User: The target is a PPOX class probable F420-dependent enzyme from Actinomycetes.

Target sequence: MTALPEAARALVDAPEFAVLATGERHQCVMWVGRDGDELFMVTKDFRRQARDVAADPRVSVVLYARDKPQHYARIEGVARLESEGATALMDRLALAYTGAPHVVADPAQETSRVVLRITPDKVAVYGSPR

Starting nanobody, numbered sequentially rather than by an antibody scheme: QVQLQESGGGLVQAGGSLRLSCAASGSTISTYDVGWYRQAPGKLRELVAAIDDTGYTGYADSVKGRFTISRDNAKNTVYLQMNSLKAEDTAVYYCNAELILGYGLYDYWGQGTQVTVSS

Model: The structures and outcomes here are all predictions, with no experimental measurements behind them.

User: What does Gly58→Glu do in the binder's CDR2?

Model: This mutant scores below the starting design, which remains the running best. Gly58 only grazes target Arg51, and with glutamate there is no reliable model of the complex. A nearby arginine might seem to invite an acid, but this spot may lack room for it or need glycine's flexibility.

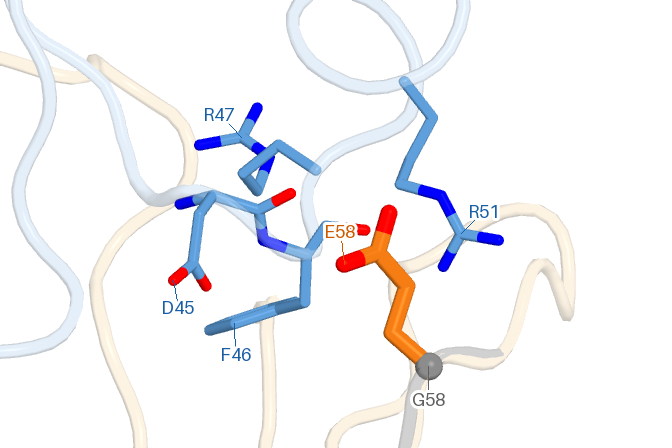
Gly58→Glu laid onto the earlier pose near target Phe46, Arg47 and Arg51, with the old residue gray, the new one orange and the target's residues blue. The close-ups each come from a single predicted structure, whose polar contacts are dashed; the text goes by what most predictions agree on, which may be fewer bonds.

User: How about Asp52→Asn in CDR2 with Asn96→Asp in CDR3?

Model: The pair scores far below the running best. Binder Asp52 hydrogen-bonds to the backbone of target Arg48, and binder Asn96 to target Lys44. Both substitutions change charge while nearly preserving shape, so electrostatics is a plausible cause, but the mutant cannot be placed with confidence and neither can be blamed alone.

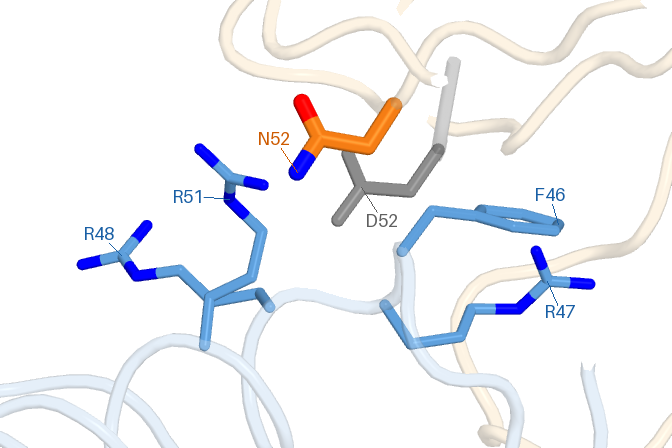
Asp52→Asn beside target Phe46, Arg47, Arg48 and Arg51.

User: And Thr54→Glu in CDR2 with Asn96→Tyr?

Model: That scores below the running best. Binder Thr54 hardly reaches target Arg48, whereas glutamate forms a salt bridge with it. At binder position 96, tyrosine gives up the hydrogen bond to target Lys44 and rests against target Gln109. That exchange may outweigh the salt bridge, though the effects are not separated.

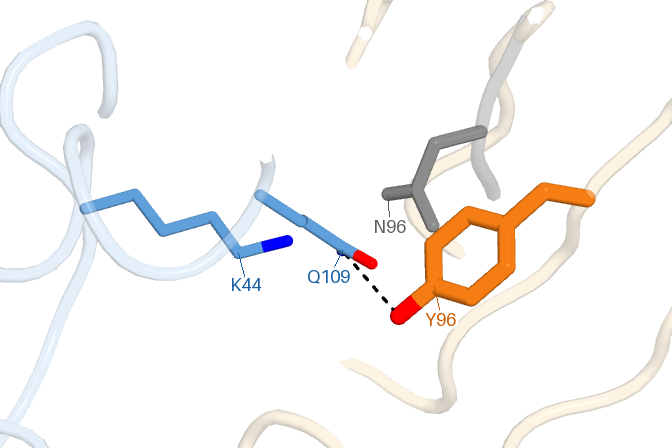
Asn96→Tyr with target Lys44 and Gln109.

User: What happens with Ala50→Val in CDR2?

Model: It scores far above the starting design and becomes the running best. Both side chains lie against target Phe46, a loop residue whose ring valine may cover more fully. Other contacts adjust too: binder Asp33 trades packing on target Phe46 for Lys44, binder Tyr56 gains a hydrogen bond to target Arg48, and binder Ile100 meets target Met90. The benefit may therefore be spread across the interface.

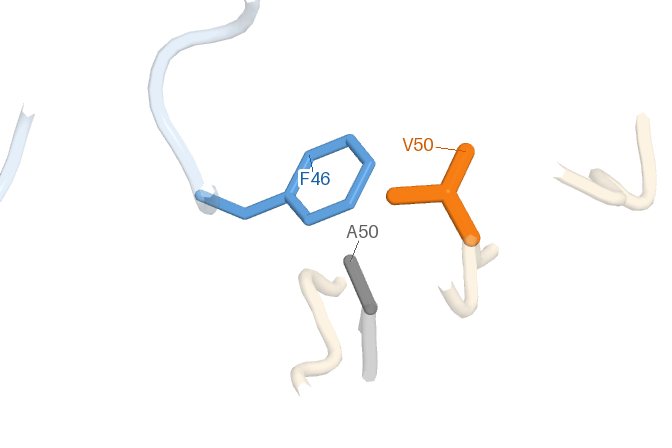
Ala50→Val next to target Phe46.

User: With Val50 kept, what does Asp107→Asn in CDR3 do?

Model: The mutant scores below the running best. Either side chain hydrogen-bonds to target Gln109, but the binder shifts. Its CDR3 picks up contacts with target Met30, Trp31 and Arg47, while binder Asp33 loses its salt bridge to target Lys44 and binder Asp52 leaves target Phe46. The cost seems to lie in this rearrangement.

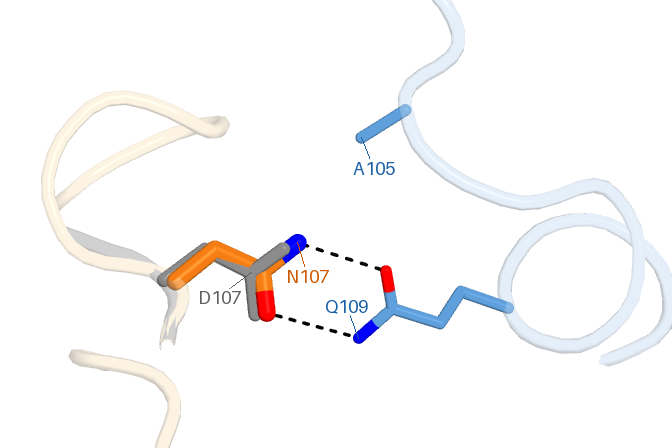
Asp107→Asn near target Ala105 and Gln109, with the old binder laid onto the new pose.

User: What if Tyr56→Ser in CDR2 accompanies Asp107→Asn?

Model: Together they score above the running best, and both are carried forward. Binder Tyr56 leans on target Arg48 and hydrogen-bonds to it; serine still touches that arginine but bonds to the backbone of target Phe46. Binder Asp52 gains a bond to the target's Arg48 backbone, and binder Asn107 keeps the one to target Gln109. Since Asp107→Asn alone loses ground, serine appears to be the helpful change, perhaps by letting CDR2 sit closer.

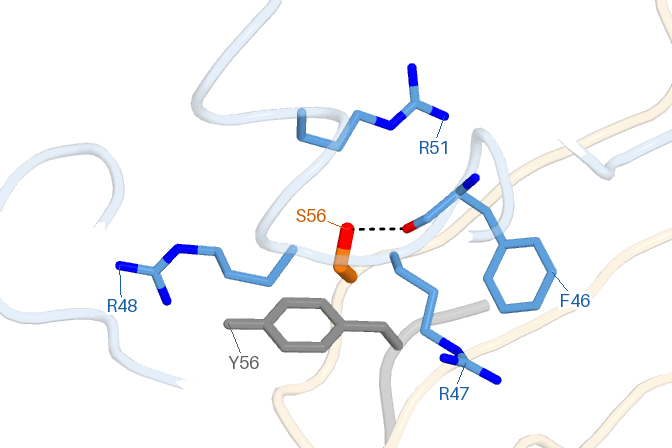
Tyr56→Ser among target Phe46, Arg47, Arg48 and Arg51.

User: How does Asp33→Leu in CDR1 fare?

Model: It scores far below the running best. Binder Asp33 forms salt bridges with target Lys44 and Arg47. Leucine can lie against target Phe46 and Arg47 but cannot pair with a charge, and the pose moves, taking binder Asp52 off those same residues. Hydrophobic contact seems a poor replacement for the acid.

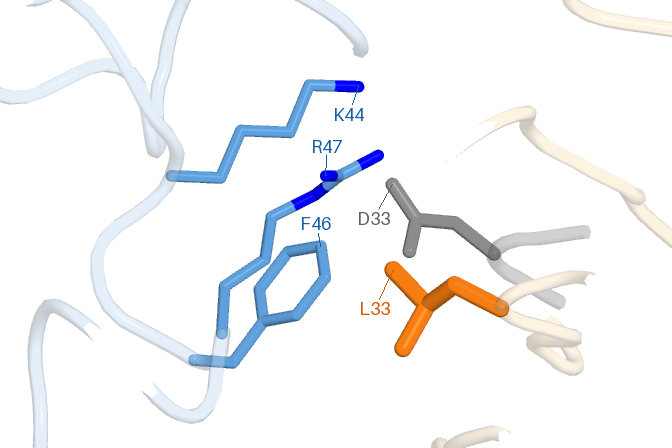
Asp33→Leu with target Lys44, Phe46 and Arg47.

User: And Thr57→Tyr in CDR2?

Model: This one scores below the running best. Binder residue 57 hydrogen-bonds to target Arg51 through its own backbone, so that bond survives. The larger ring may instead unsettle its neighbours: binder Asp33 comes off target Phe46, and binder Asp52 loses its bond to the target's Arg48 backbone, although it gains a salt bridge to target Arg47.

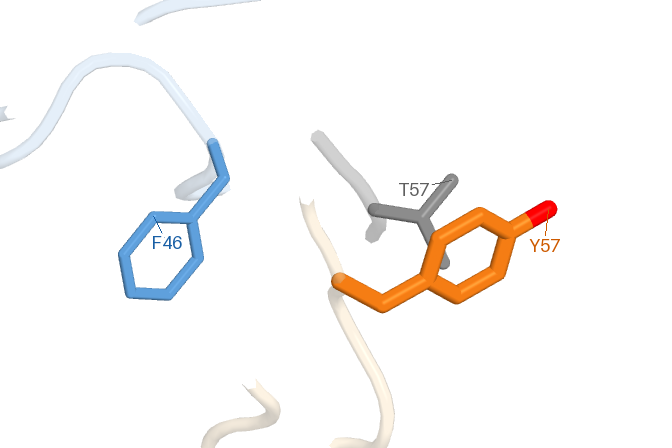
Thr57→Tyr shown with target Phe46.

User: What about Asn96→Lys?

Model: Lysine scores far below the running best, in which binder Asn96 hydrogen-bonds to target Gln109. It keeps that bond but brings a positive charge close to target Lys44, probably causing repulsion. Binder Glu98 and Asn107 also lose their bonds to target Gln109, and binder Arg45 loses its salt bridge to target Asp106.

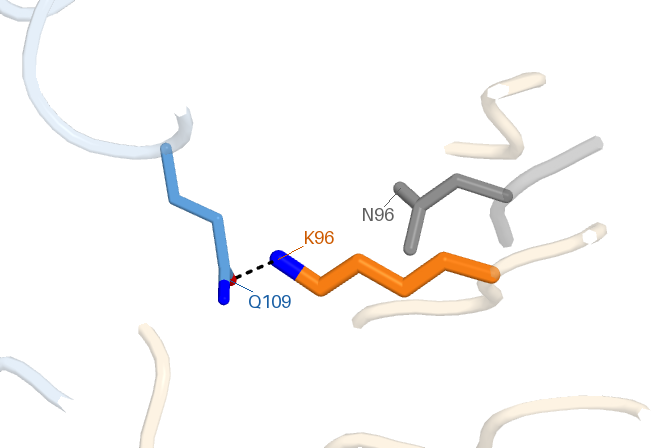
Asn96→Lys beside target Gln109.

User: What comes of Leu105→Ile in CDR3?

Model: It scores above the running best and takes its place. Leucine makes no lasting contact with the target, while isoleucine settles against target Trp31 and Met90. Branching nearer the backbone may suit this hydrophobic patch. Binder Ile100 also reaches target Trp31 as binder Tyr103 leaves it, and binder Glu98 gains a salt bridge to target Arg113.

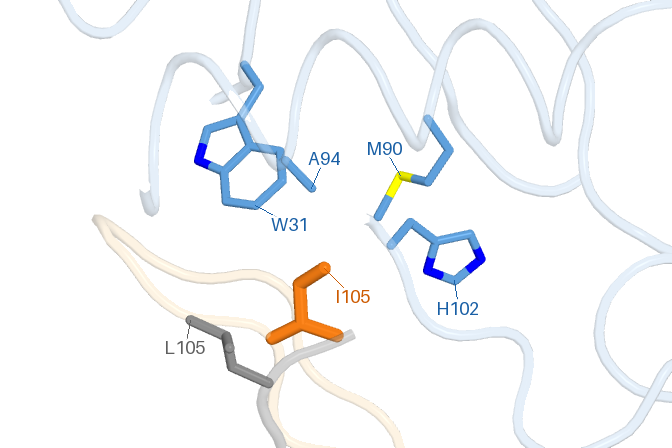
Leu105→Ile near target Trp31, Met90, Ala94 and His102, with the old binder laid onto the new pose.

User: With Ile105 in place, what does Thr54→Tyr do?

Model: The mutant scores about level with the running best, so threonine stays. Binder Thr54 rests on target Arg48, whereas tyrosine lies against target His26. One contact seems to make up for the other.

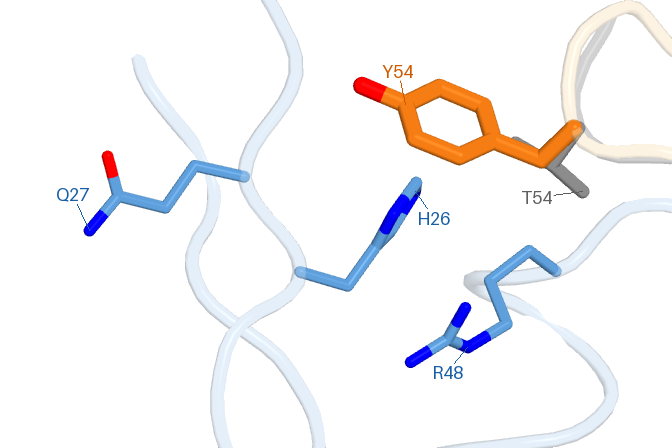
Thr54→Tyr with target His26, Gln27 and Arg48.

User: How about Ser56→Asp with Asn107→Phe?

Model: That combination scores far below the running best. Binder Ser56 hydrogen-bonds to the target's Phe46 backbone and Arg51, and binder Asn107 to target Gln109. Neither new side chain can donate a hydrogen bond, which may matter, but the mutant has no dependable pose and the cause cannot be assigned.

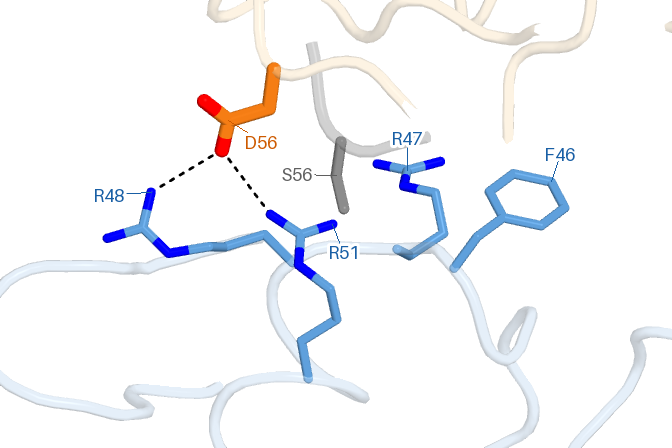
Ser56→Asp near target Phe46, Arg47, Arg48 and Arg51.

User: And the reversal Ser56→Tyr on its own?

Model: Restoring tyrosine scores far below the running best. It lies against target Arg48 and Arg51 and hydrogen-bonds to the former, but serine's bonds to the target's Phe46 backbone and Arg51 are gone, and binder Thr54 loses touch with target Arg48. This isolates the value of serine, and suggests that a close polar fit counts for more here than bulk.

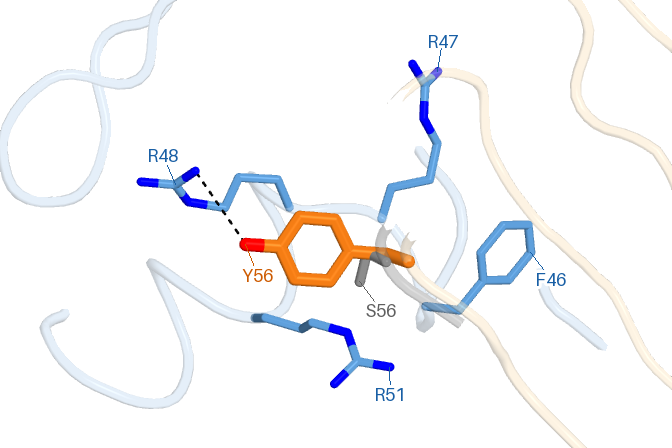
Ser56→Tyr beside target Phe46, Arg47, Arg48 and Arg51.

User: What does Asp33→Asn do?

Model: It scores far below the running best, and no convincing complex emerges. Binder Asp33 nestles against target Lys44, Phe46 and Arg47, pairing with both positive charges. Asparagine has nearly the same shape but is neutral. Together with the leucine result, this points to the negative charge as what the position needs.

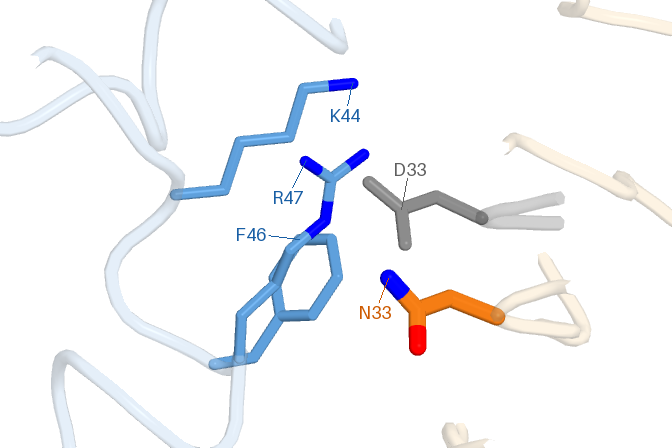
Asp33→Asn among target Lys44, Phe46 and Arg47.

User: What about Val50→His with Ser56→Arg?

Model: The pair scores far below the running best. Histidine replaces a compact hydrophobic contact with target Phe46, and arginine replaces the hydrogen-bonding serine beside target Arg48 and Arg51. Crowding and charge repulsion are both plausible, but the mutant's placement is too uncertain to tell.

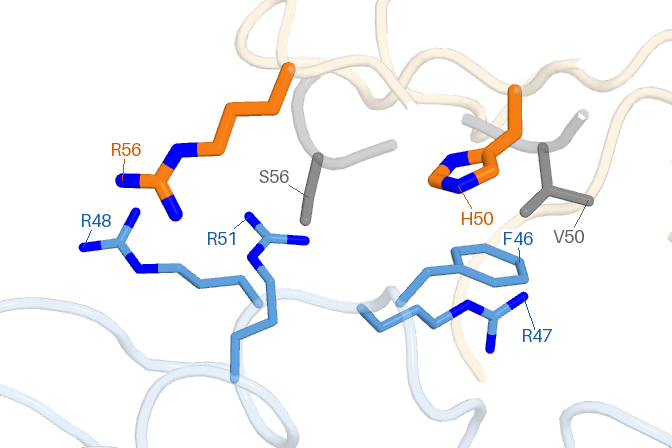
Ser56→Arg and Val50→His with target Phe46, Arg47, Arg48 and Arg51.

User: How do Ile51→Arg and Asp52→Trp fare in CDR2?

Model: They score far below the running best, without a trustworthy pose. Binder Ile51 only brushes target Phe46, while binder Asp52 fits against target Phe46 and Arg47 and bonds to the Arg48 backbone. Tryptophan may be too large for that fit, and arginine adds positive charge near a basic patch; either could be responsible.

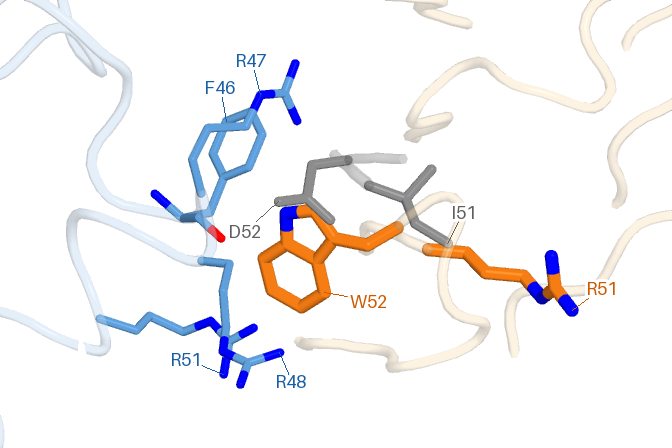
Asp52→Trp and Ile51→Arg near target Phe46, Arg47, Arg48 and Arg51.

User: And Glu98→Ser with Ile105→Val in CDR3?

Model: This mutant scores roughly even with the running best and is not kept. Binder Glu98 forms salt bridges with target Lys44 and Arg113 and bonds to Gln109; serine offers just a hydrogen bond to Lys44. Valine holds on to target Trp31 but not Met90. Binder Tyr103 gains contact with target Tyr97, which may compensate, though the contacts do not fully explain why so little changes.

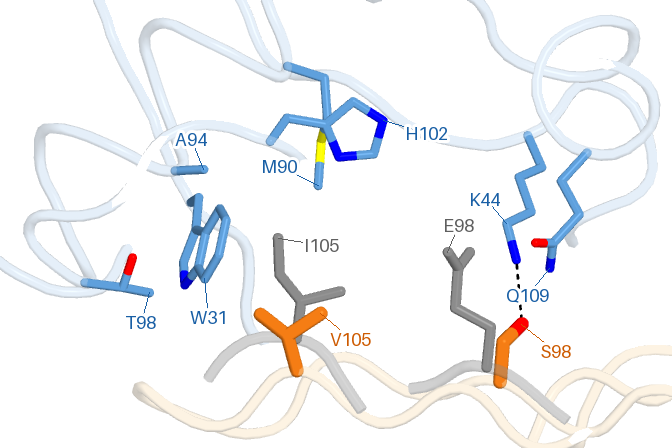
Ile105→Val and Glu98→Ser with target Trp31, Lys44, Met90 and Gln109.

User: What happens with Val50→Ala plus Gly104→Ser in CDR3?

Model: The pair scores above the running best, and both are kept. Alanine touches target Phe46 as valine does, and serine, like glycine, only skims target Trp31 and Thr98. Binder Tyr103 gains contact with target Tyr97, but that also happens in the previous mutant, so the contacts leave the gain unexplained. Serine might steady the loop, yet neither substitution is tested alone in this background.

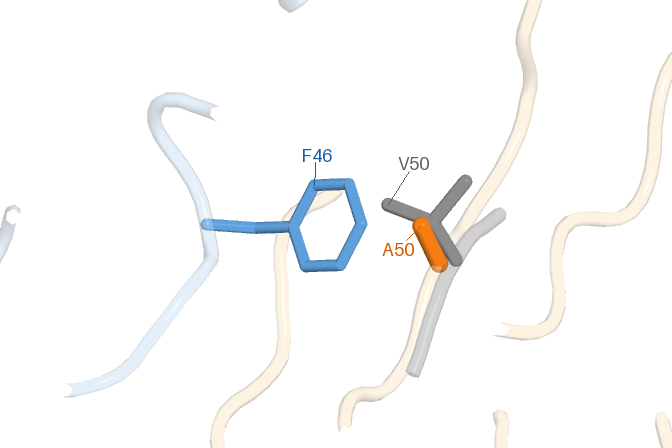
Val50→Ala beside target Phe46.

User: Which design is best overall?

Model: That last mutant, which scores far above the start and has a confidently predicted interface. It carries Tyr56→Ser, Gly104→Ser, Leu105→Ile and Asp107→Asn, with position 50 back at alanine.

Final sequence: QVQLQESGGGLVQAGGSLRLSCAASGSTISTYDVGWYRQAPGKLRELVAAIDDTGSTGYADSVKGRFTISRDNAKNTVYLQMNSLKAEDTAVYYCNAELILGYSIYNYWGQGTQVTVSS

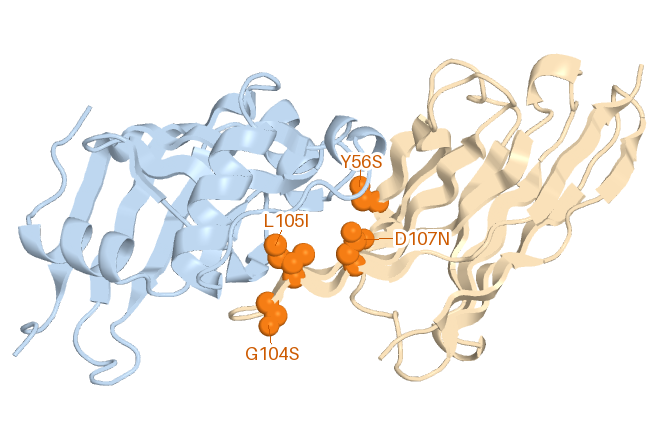
The whole final complex, with the target pale blue, the binder pale orange and the side chains that differ from the start as orange spheres.

User: What does this target want from a binder?

Model: The predictions favor compact side chains against the target's basic stretch from Lys44 to Arg51. The clearest preferences are an acid at binder position 33, pairing with target Lys44 and Arg47, and serine at 56, bonding to the target's Phe46 backbone and Arg51. Binder Asp52 also fits here, though it is only replaced in paired substitutions. Binder position 50 suits a small hydrophobic residue on target Phe46, with the choice of alanine or valine possibly depending on context.

In CDR3, they favor isoleucine at 105, joining binder Ile100 on target Trp31 and Met90. Binder Asn96 and Asn107 offer hydrogen bonds to target Gln109, which framework Tyr37 and Trp109 also touch, while framework Arg45 pairs with target Asp106. Binder positions 54 and 98 appear more tolerant.

The predictions argue against neutralizing binder Asp33, placing tyrosine at 56 or 57, or putting lysine at 96 near target Lys44. Nor do they favor adding acids simply because the target surface is basic: every mutant with a new acid, at binder position 54, 56, 58 or 96, scores below its running best, although only position 58 is tested alone.